Side-chain swaps in a nanobody against an NTF2 family protein

The surface this nanobody covers is made of a helical stretch, parts of several strands and the neighboring loops of a nuclear transport factor 2 family protein from Actinomycetota. It mixes aromatic and other nonpolar side chains with polar and charged ones.

Target sequence: MTQTTTPIVRPDPAGRRSAGRELLETLAARDFDRVLDCLETDATMRALLPSGPAEFHGAIQIVENLRTWFGCAHEFEVLNGTFDEVGGRPHVTWRFRLHPTPWGDDAWHVIEQQAYLHDGERIASIDLLCSGFQPDGLS

Starting nanobody sequence: QVQLQESGGGLVQAGGSLRLSCAASGSVSSQGAMGWYRQAPGKQREFVAISMPGFIPYAGSVKGRFTISRDNAKNTVYLQMNSLEPEDTAVYYCNVYNRGRDYWGQGTQVTVSA

This is the structural model for those sequences.
């Protein structure tokens, strides 16, 4: 069912309600159907990942990937999430703590990702930086 | 529904090599994870290696000796096992994680003699 989540509490004084904020909130809730709704059908994602650069084409492919990364953990904690702008681009960060890893390592891990977006009503592109899954040491 | 067929197991002397293959039938997304676990007699099943978008982790005991690779056009994952040790003796299971579901093969025996 639901895991424990921490609400995103950084208000946007300008009242910006964007697909990026929705992406952060729905991903933190692991509501992948609603994550899909944040993306243009033909959205793209380019990512720098521990195994090297990767590209994902289409909202379905992006969401299937996010589900593979975050969907199997039995325990899932949202340590932090932010939505702001960097260099005029919407910028979203999330930091999750989870157990087990997607491959079943029976230790807690932390992962942080930062996303730079192009959006209108929905997200057209994502440029993603990823920390990898790092052992938390608090198992 | 995904069905998995492992092959390539067998008996090998210490220091030798084997290559395992696992072909998946059915619909497997290129965004899913495919990998290998193993179980020695009397022990719990343990992680060996997995290929998933952006992450190719290995168990510490096999890192540098085993290499996982994946052919998405054939829905097949491979495990190249070099410098095999008797401690690698186990049944090796193919695993696929696809759209929220785990699928497991029947396993293939790898036996490494001293």

Numbering is sequential along each chain and follows no antibody scheme. All structures and outcomes here are computed, and none has been confirmed by experiment. Each round makes its swaps in the nanobody and compares the result with the working design, the best one so far.

Problem. Round 1 makes the swap Q31K in CDR1. How does it compare with the starting design?

Solution. It is predicted to weaken binding greatly. Gln31 lies against target Phe56, Gln61, Glu64 and Asn65, and its backbone hydrogen-bonds to Thr68. With lysine, no reliable bound structure emerges. A positive charge near Glu64 may look attractive, but this partly aromatic site probably accommodates it poorly.

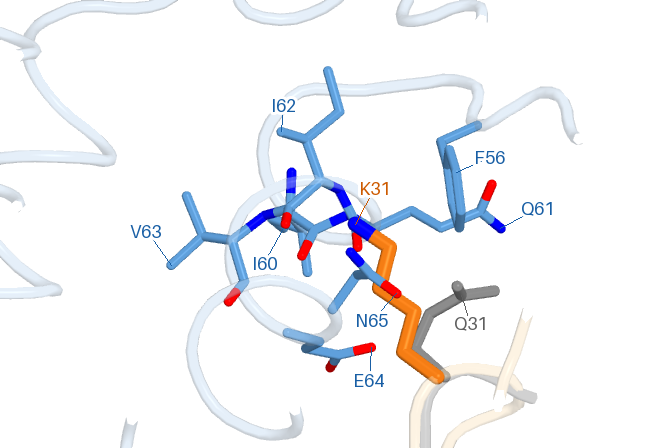
Q31K overlaid on the earlier pose near target Phe56, Gln61, Glu64 and Asn65, with the old side chain gray, the new one orange and target residues blue. In every panel, a dashed line is a polar contact in that particular model; only those that persist from model to model count as bonds in the text.

Problem. What follows from G32A, one position further along CDR1?

Solution. The result is a large predicted gain, and Ala32 enters the working design. Glycine and alanine both only graze target Thr68, although the binder's Arg99 now also packs against target Glu64. The contacts hardly explain so large an effect. Alanine allows fewer backbone conformations than glycine, so it may steady the loop.

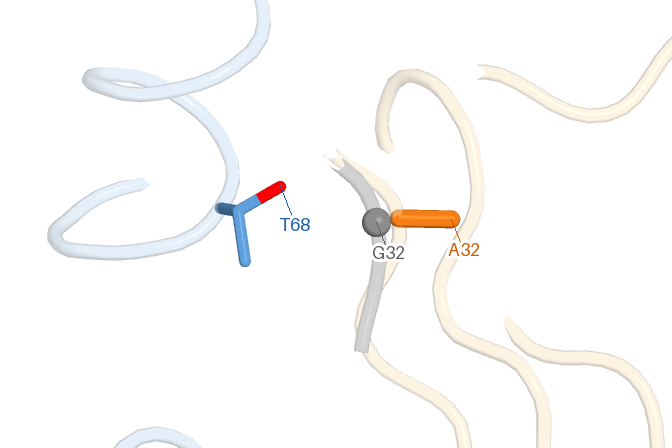
G32A beside target Thr68.

Problem. Round 3 tries G54Y in CDR2. What happens to the interface?

Solution. The modelled interface deteriorates sharply. Gly54 hydrogen-bonds through its backbone to target Ser51, including a backbone-to-backbone bond, whereas the tyrosine variant cannot be placed with confidence. Such a close approach probably leaves no room for a ring, or needs a backbone shape that suits glycine.

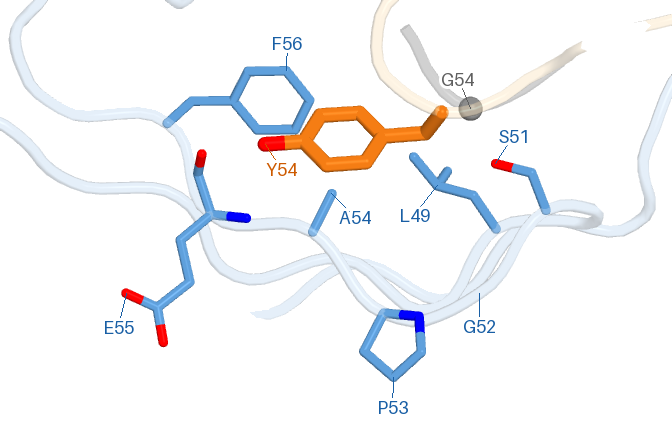
G54Y overlaid on the earlier pose near target Leu49, Ser51 and Phe56.

Problem. How does the CDR2 swap F55V fare?

Solution. It comes out far behind in the prediction. Phe55 sits among target Pro50, Trp69, Gly132 and Phe133, a largely nonpolar group. Valine yields no dependable pose. It is hydrophobic too, but its short, branched side chain probably cannot reach far enough to fill the site.

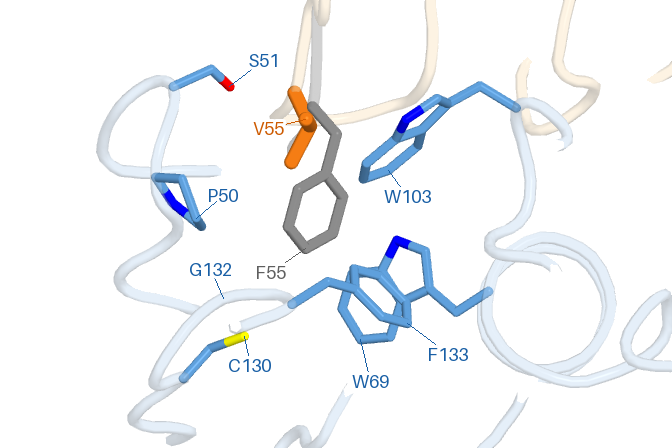
F55V overlaid on the earlier pose near target Pro50, Trp69, Gly132 and Phe133.

Problem. Round 5 introduces P57I, also in CDR2. What is the effect?

Solution. The prediction is essentially unchanged, and the working design keeps proline. Both residues rest against target Trp103. One compact nonpolar side chain seems to serve about as well as the other in this design.

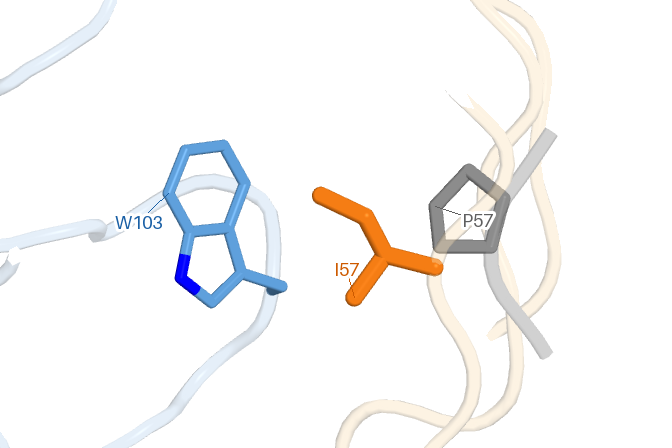
P57I beside target Trp103.

Problem. What does S29K do in CDR1?

Solution. The calculation strongly disfavors it. Ser29 forms a hydrogen bond with target Glu64, and the lysine variant has no trustworthy placement on the target. Lysine could in principle pair with glutamate, but it is much longer than serine and may overshoot a partner that a short hydroxyl reaches well.

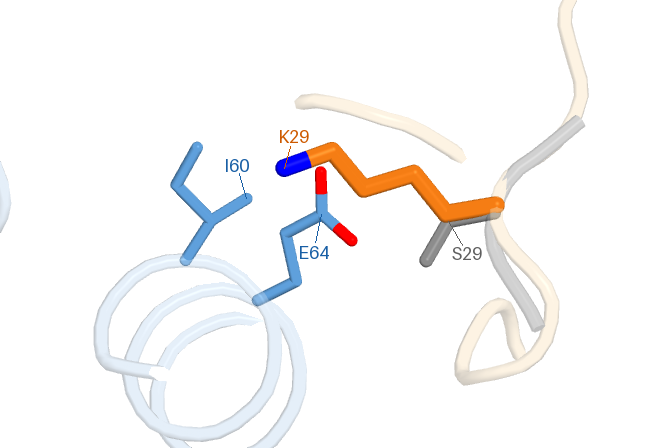
S29K overlaid on the earlier pose near target Ile60 and Glu64.

Problem. Round 7 moves to CDR3 with R99Q. How does the variant compare?

Solution. It brings a large predicted loss. Arg99 packs against target Glu64 and forms a salt bridge with it, while Gln99 only brushes Glu64 and Arg67. Glutamine is shorter and neutral, so the lost charge pair and packing are the likely cause.

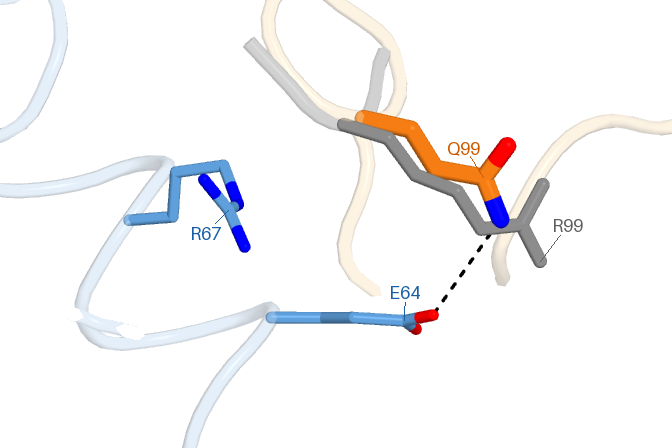
R99Q beside target Glu64 and Arg67.

Problem. What comes of P53I/G100Y, which changes CDR2 and CDR3 together?

Solution. The pair is predicted to weaken binding substantially. Binder Pro53 packs against target Phe56 and Asn65, with a backbone hydrogen bond to Trp69; isoleucine keeps only the Phe56 contact. Binder Tyr100 leans on target Glu64 and Arg67, where glycine merely skimmed Arg67.

Elsewhere, the binder's Gln31 loses its packing on Glu64 and Asn65 and its bond to Thr68. New hydrogen bonds, from Gln31 to the target's Gln61 backbone and from the binder's Phe55 backbone to target Ser51, apparently fail to compensate. Neither swap is tested alone, so the loss cannot be assigned to either.

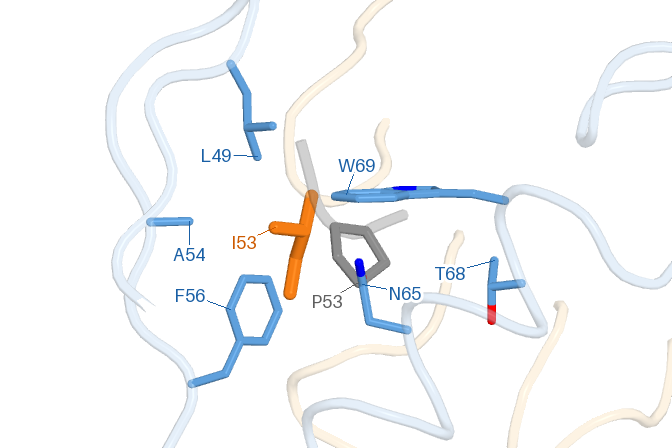
P53I near target Phe56, Asn65 and Trp69.

Problem. Round 9 tries Q31L in CDR1. What does the calculation make of it?

Solution. The variant comes out behind, and glutamine stays. Leu31 retains the packing against target Phe56, Gln61 and Glu64 and the backbone bond to Thr68, but loses touch with Asn65. In this design, glutamine's polar tip may suit the edge of the site better.

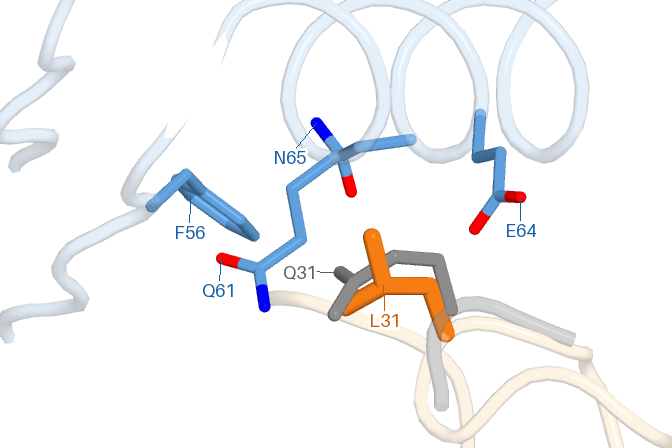
Q31L among target Phe56, Gln61, Glu64 and Asn65.

Problem. How does F55M in CDR2 affect the design?

Solution. The modelled interface improves, and Met55 joins Ala32 in the working design. Methionine keeps phenylalanine's contacts with target Pro50, Trp69, Gly132 and Phe133 and also reaches Ile111 and Cys130. Taken with the valine result, this suggests a pocket that rewards nonpolar length, where a flexible chain fits better than a rigid ring.

Other contacts shift too. The binder's framework residues Tyr37 and Arg45 now meet target Thr101 and Trp103, respectively. Its Gln31 gains a hydrogen bond to the target's Gln61 backbone but stops packing against Phe56, Gln61 and Asn65.

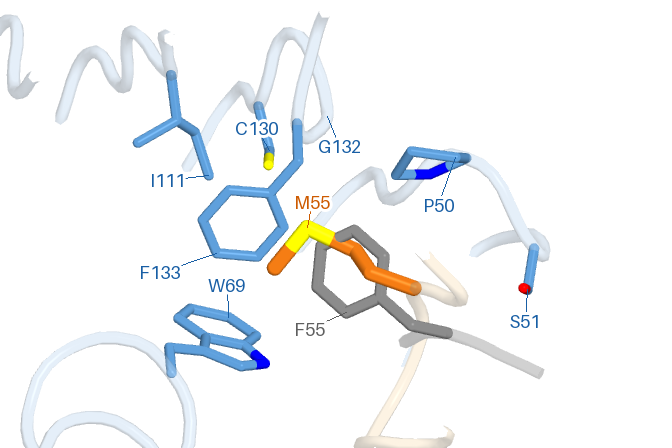
F55M among target Pro50, Trp69, Ile111, Cys130, Gly132 and Phe133.

Problem. Round 11 makes the CDR2 swap P57F. What results?

Solution. A large loss is predicted. In the current working design, Pro57 lies against target His109 and Phe133, whereas Phe57 contacts Trp103 instead. The framework contacts from Tyr37 and Arg45 disappear. In CDR1, Ser30 gains a hydrogen bond to target Gln61, and Gln31 trades its bond to that residue's backbone for packing on Phe56 and Gln61. Since the smaller isoleucine was tolerated, albeit in an earlier design, the bulky ring may be what shifts the binder.

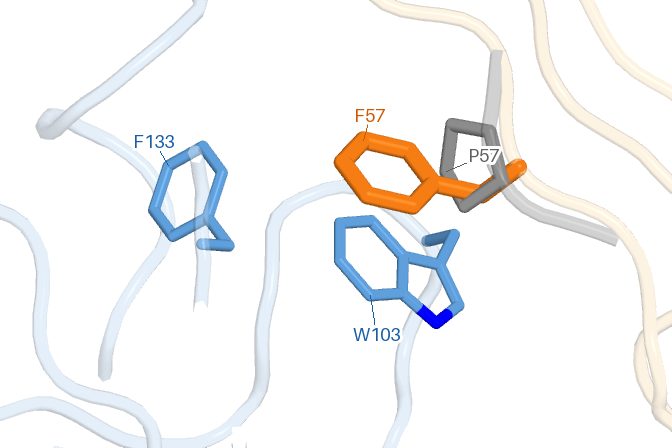
P57F near target Trp103 and Phe133, with the old binder overlaid on the new pose.

Problem. What is the effect of Y58S/Y97N, one swap in CDR2 and one in CDR3?

Solution. The combination falls far behind in the prediction. Tyr58 makes only glancing contact with target His109, but Tyr97 spreads across Arg67, Thr68, Gly71 and Cys72 and hydrogen-bonds to the Gly71 backbone. The variant has no credible bound arrangement. Losing the broad Tyr97 contact is the more obvious suspect, though the two swaps are not separated.

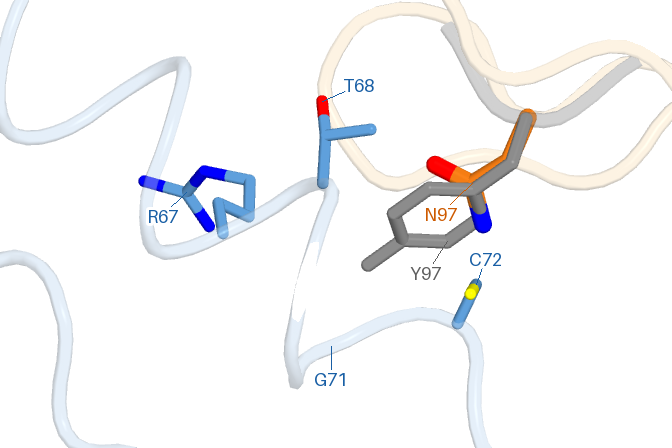
Y97N overlaid on the earlier pose near target Arg67, Thr68, Gly71 and Cys72.

Problem. Round 13 tries M52F in CDR2. How does it fare?

Solution. This swap is heavily disfavored by the calculation. Met52 nestles against target Trp69 and Phe133, and with phenylalanine the complex cannot be modelled confidently. An added aromatic ring might seem a natural partner for those two, but the space probably needs a slimmer side chain that can bend.

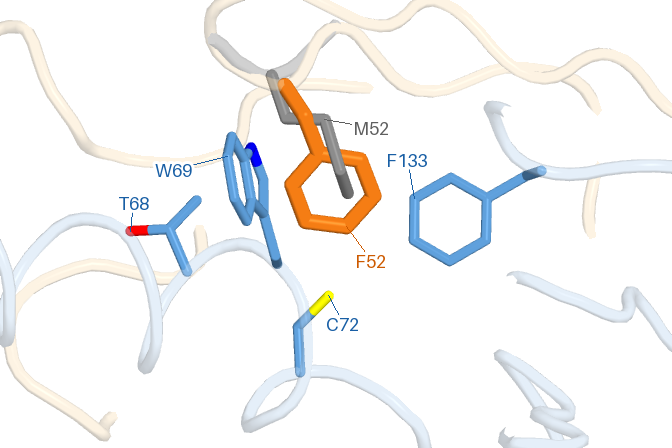
M52F overlaid on the earlier pose near target Trp69 and Phe133.

Problem. What happens with Y97F/R99Y, both in CDR3?

Solution. Binding is predicted to weaken greatly, and no convincing pose remains. Phe97 lacks the hydroxyl available for Tyr97's hydrogen bond to the target's Gly71 backbone, and Tyr99 lacks the charge for Arg99's salt bridge to target Glu64. The R99Q result makes the missing charge a plausible cause, but this pair cannot show how much the hydroxyl matters.

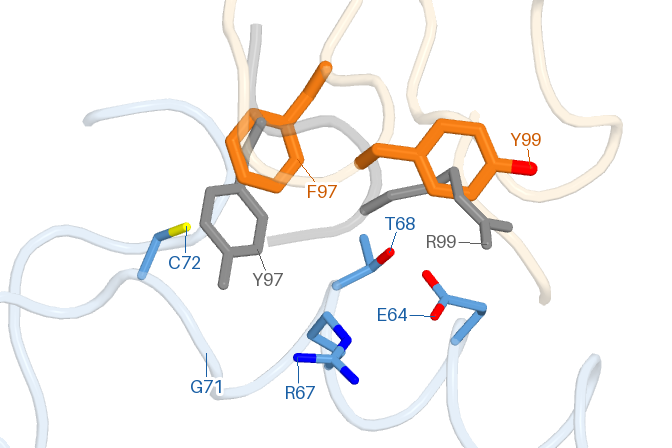
Y97F/R99Y near target Glu64, Arg67, Thr68, Gly71 and Cys72.

Problem. Round 15 combines Q31L/I56D, in CDR1 and CDR2. How does the pair compare with the working design?

Solution. It is predicted to strengthen binding, and both swaps are kept. Leu31 gives up glutamine's hydrogen bond to the target's Gln61 backbone, packs against Phe56 and Gln61, and preserves the Glu64 contact and the backbone bond to Thr68. The binder's Arg99 again packs against Glu64. Neither Ile56 nor Asp56 of the binder makes a lasting target contact.

Q31L alone lost ground in round 9, before Met55 was present. Leucine may now help by restoring packing that glutamine had since lost, or Asp56 may act indirectly on CDR2. The comparison cannot distinguish these explanations.

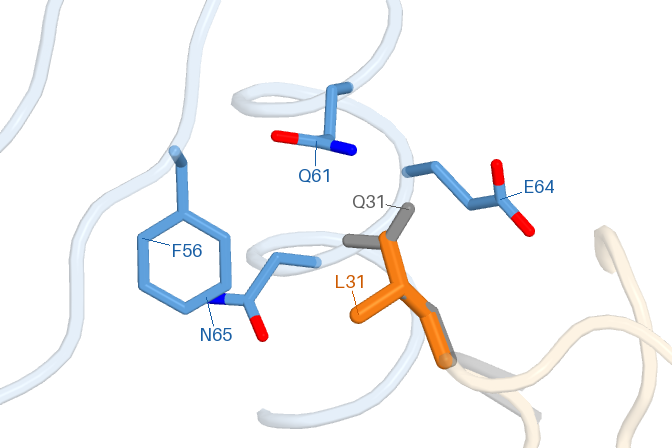
Q31L near target Phe56, Gln61, Glu64 and Asn65.

The best design overall carries Q31L/G32A/F55M/I56D. It comes out far ahead of the start in the prediction, and its interface is modelled with confidence.

Final nanobody sequence: QVQLQESGGGLVQAGGSLRLSCAASGSVSSLAAMGWYRQAPGKQREFVAISMPGMDPYAGSVKGRFTISRDNAKNTVYLQMNSLEPEDTAVYYCNVYNRGRDYWGQGTQVTVSA

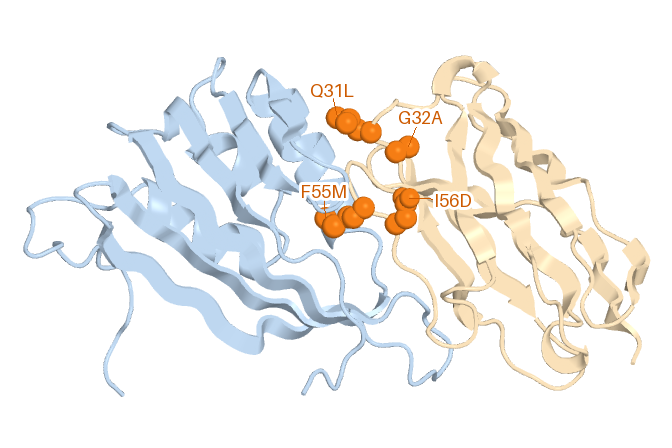
The whole final complex, with the target pale blue, the binder pale orange and the side chains that differ from the start as orange spheres.

The predictions favor a binder that meets the nonpolar surface around target Trp69 and Phe133 with long, flexible side chains: methionine at binder position 52, and another at 55 reaching Ile111 and Cys130. Between them, Pro53 and Gly54 supply backbone hydrogen bonds to target Trp69 and Ser51. Position 57 does best with a compact nonpolar residue.

Along the helix, the predictions favor serving target Glu64 with a short hydrogen-bonding serine at binder position 29 and a charged arginine at 99. Tyr97 covers target Arg67, Thr68, Gly71 and Cys72, although it was only ever replaced alongside another swap. Alanine is preferred to glycine at 32. Position 31 takes an uncharged residue, with leucine favored only in the company of Met55 and Asp56. The changes to avoid, by these calculations, are lysine at 29 or 31, aromatic rings at 52, 54 or 57, a short side chain at 55, and loss of the positive charge at 99.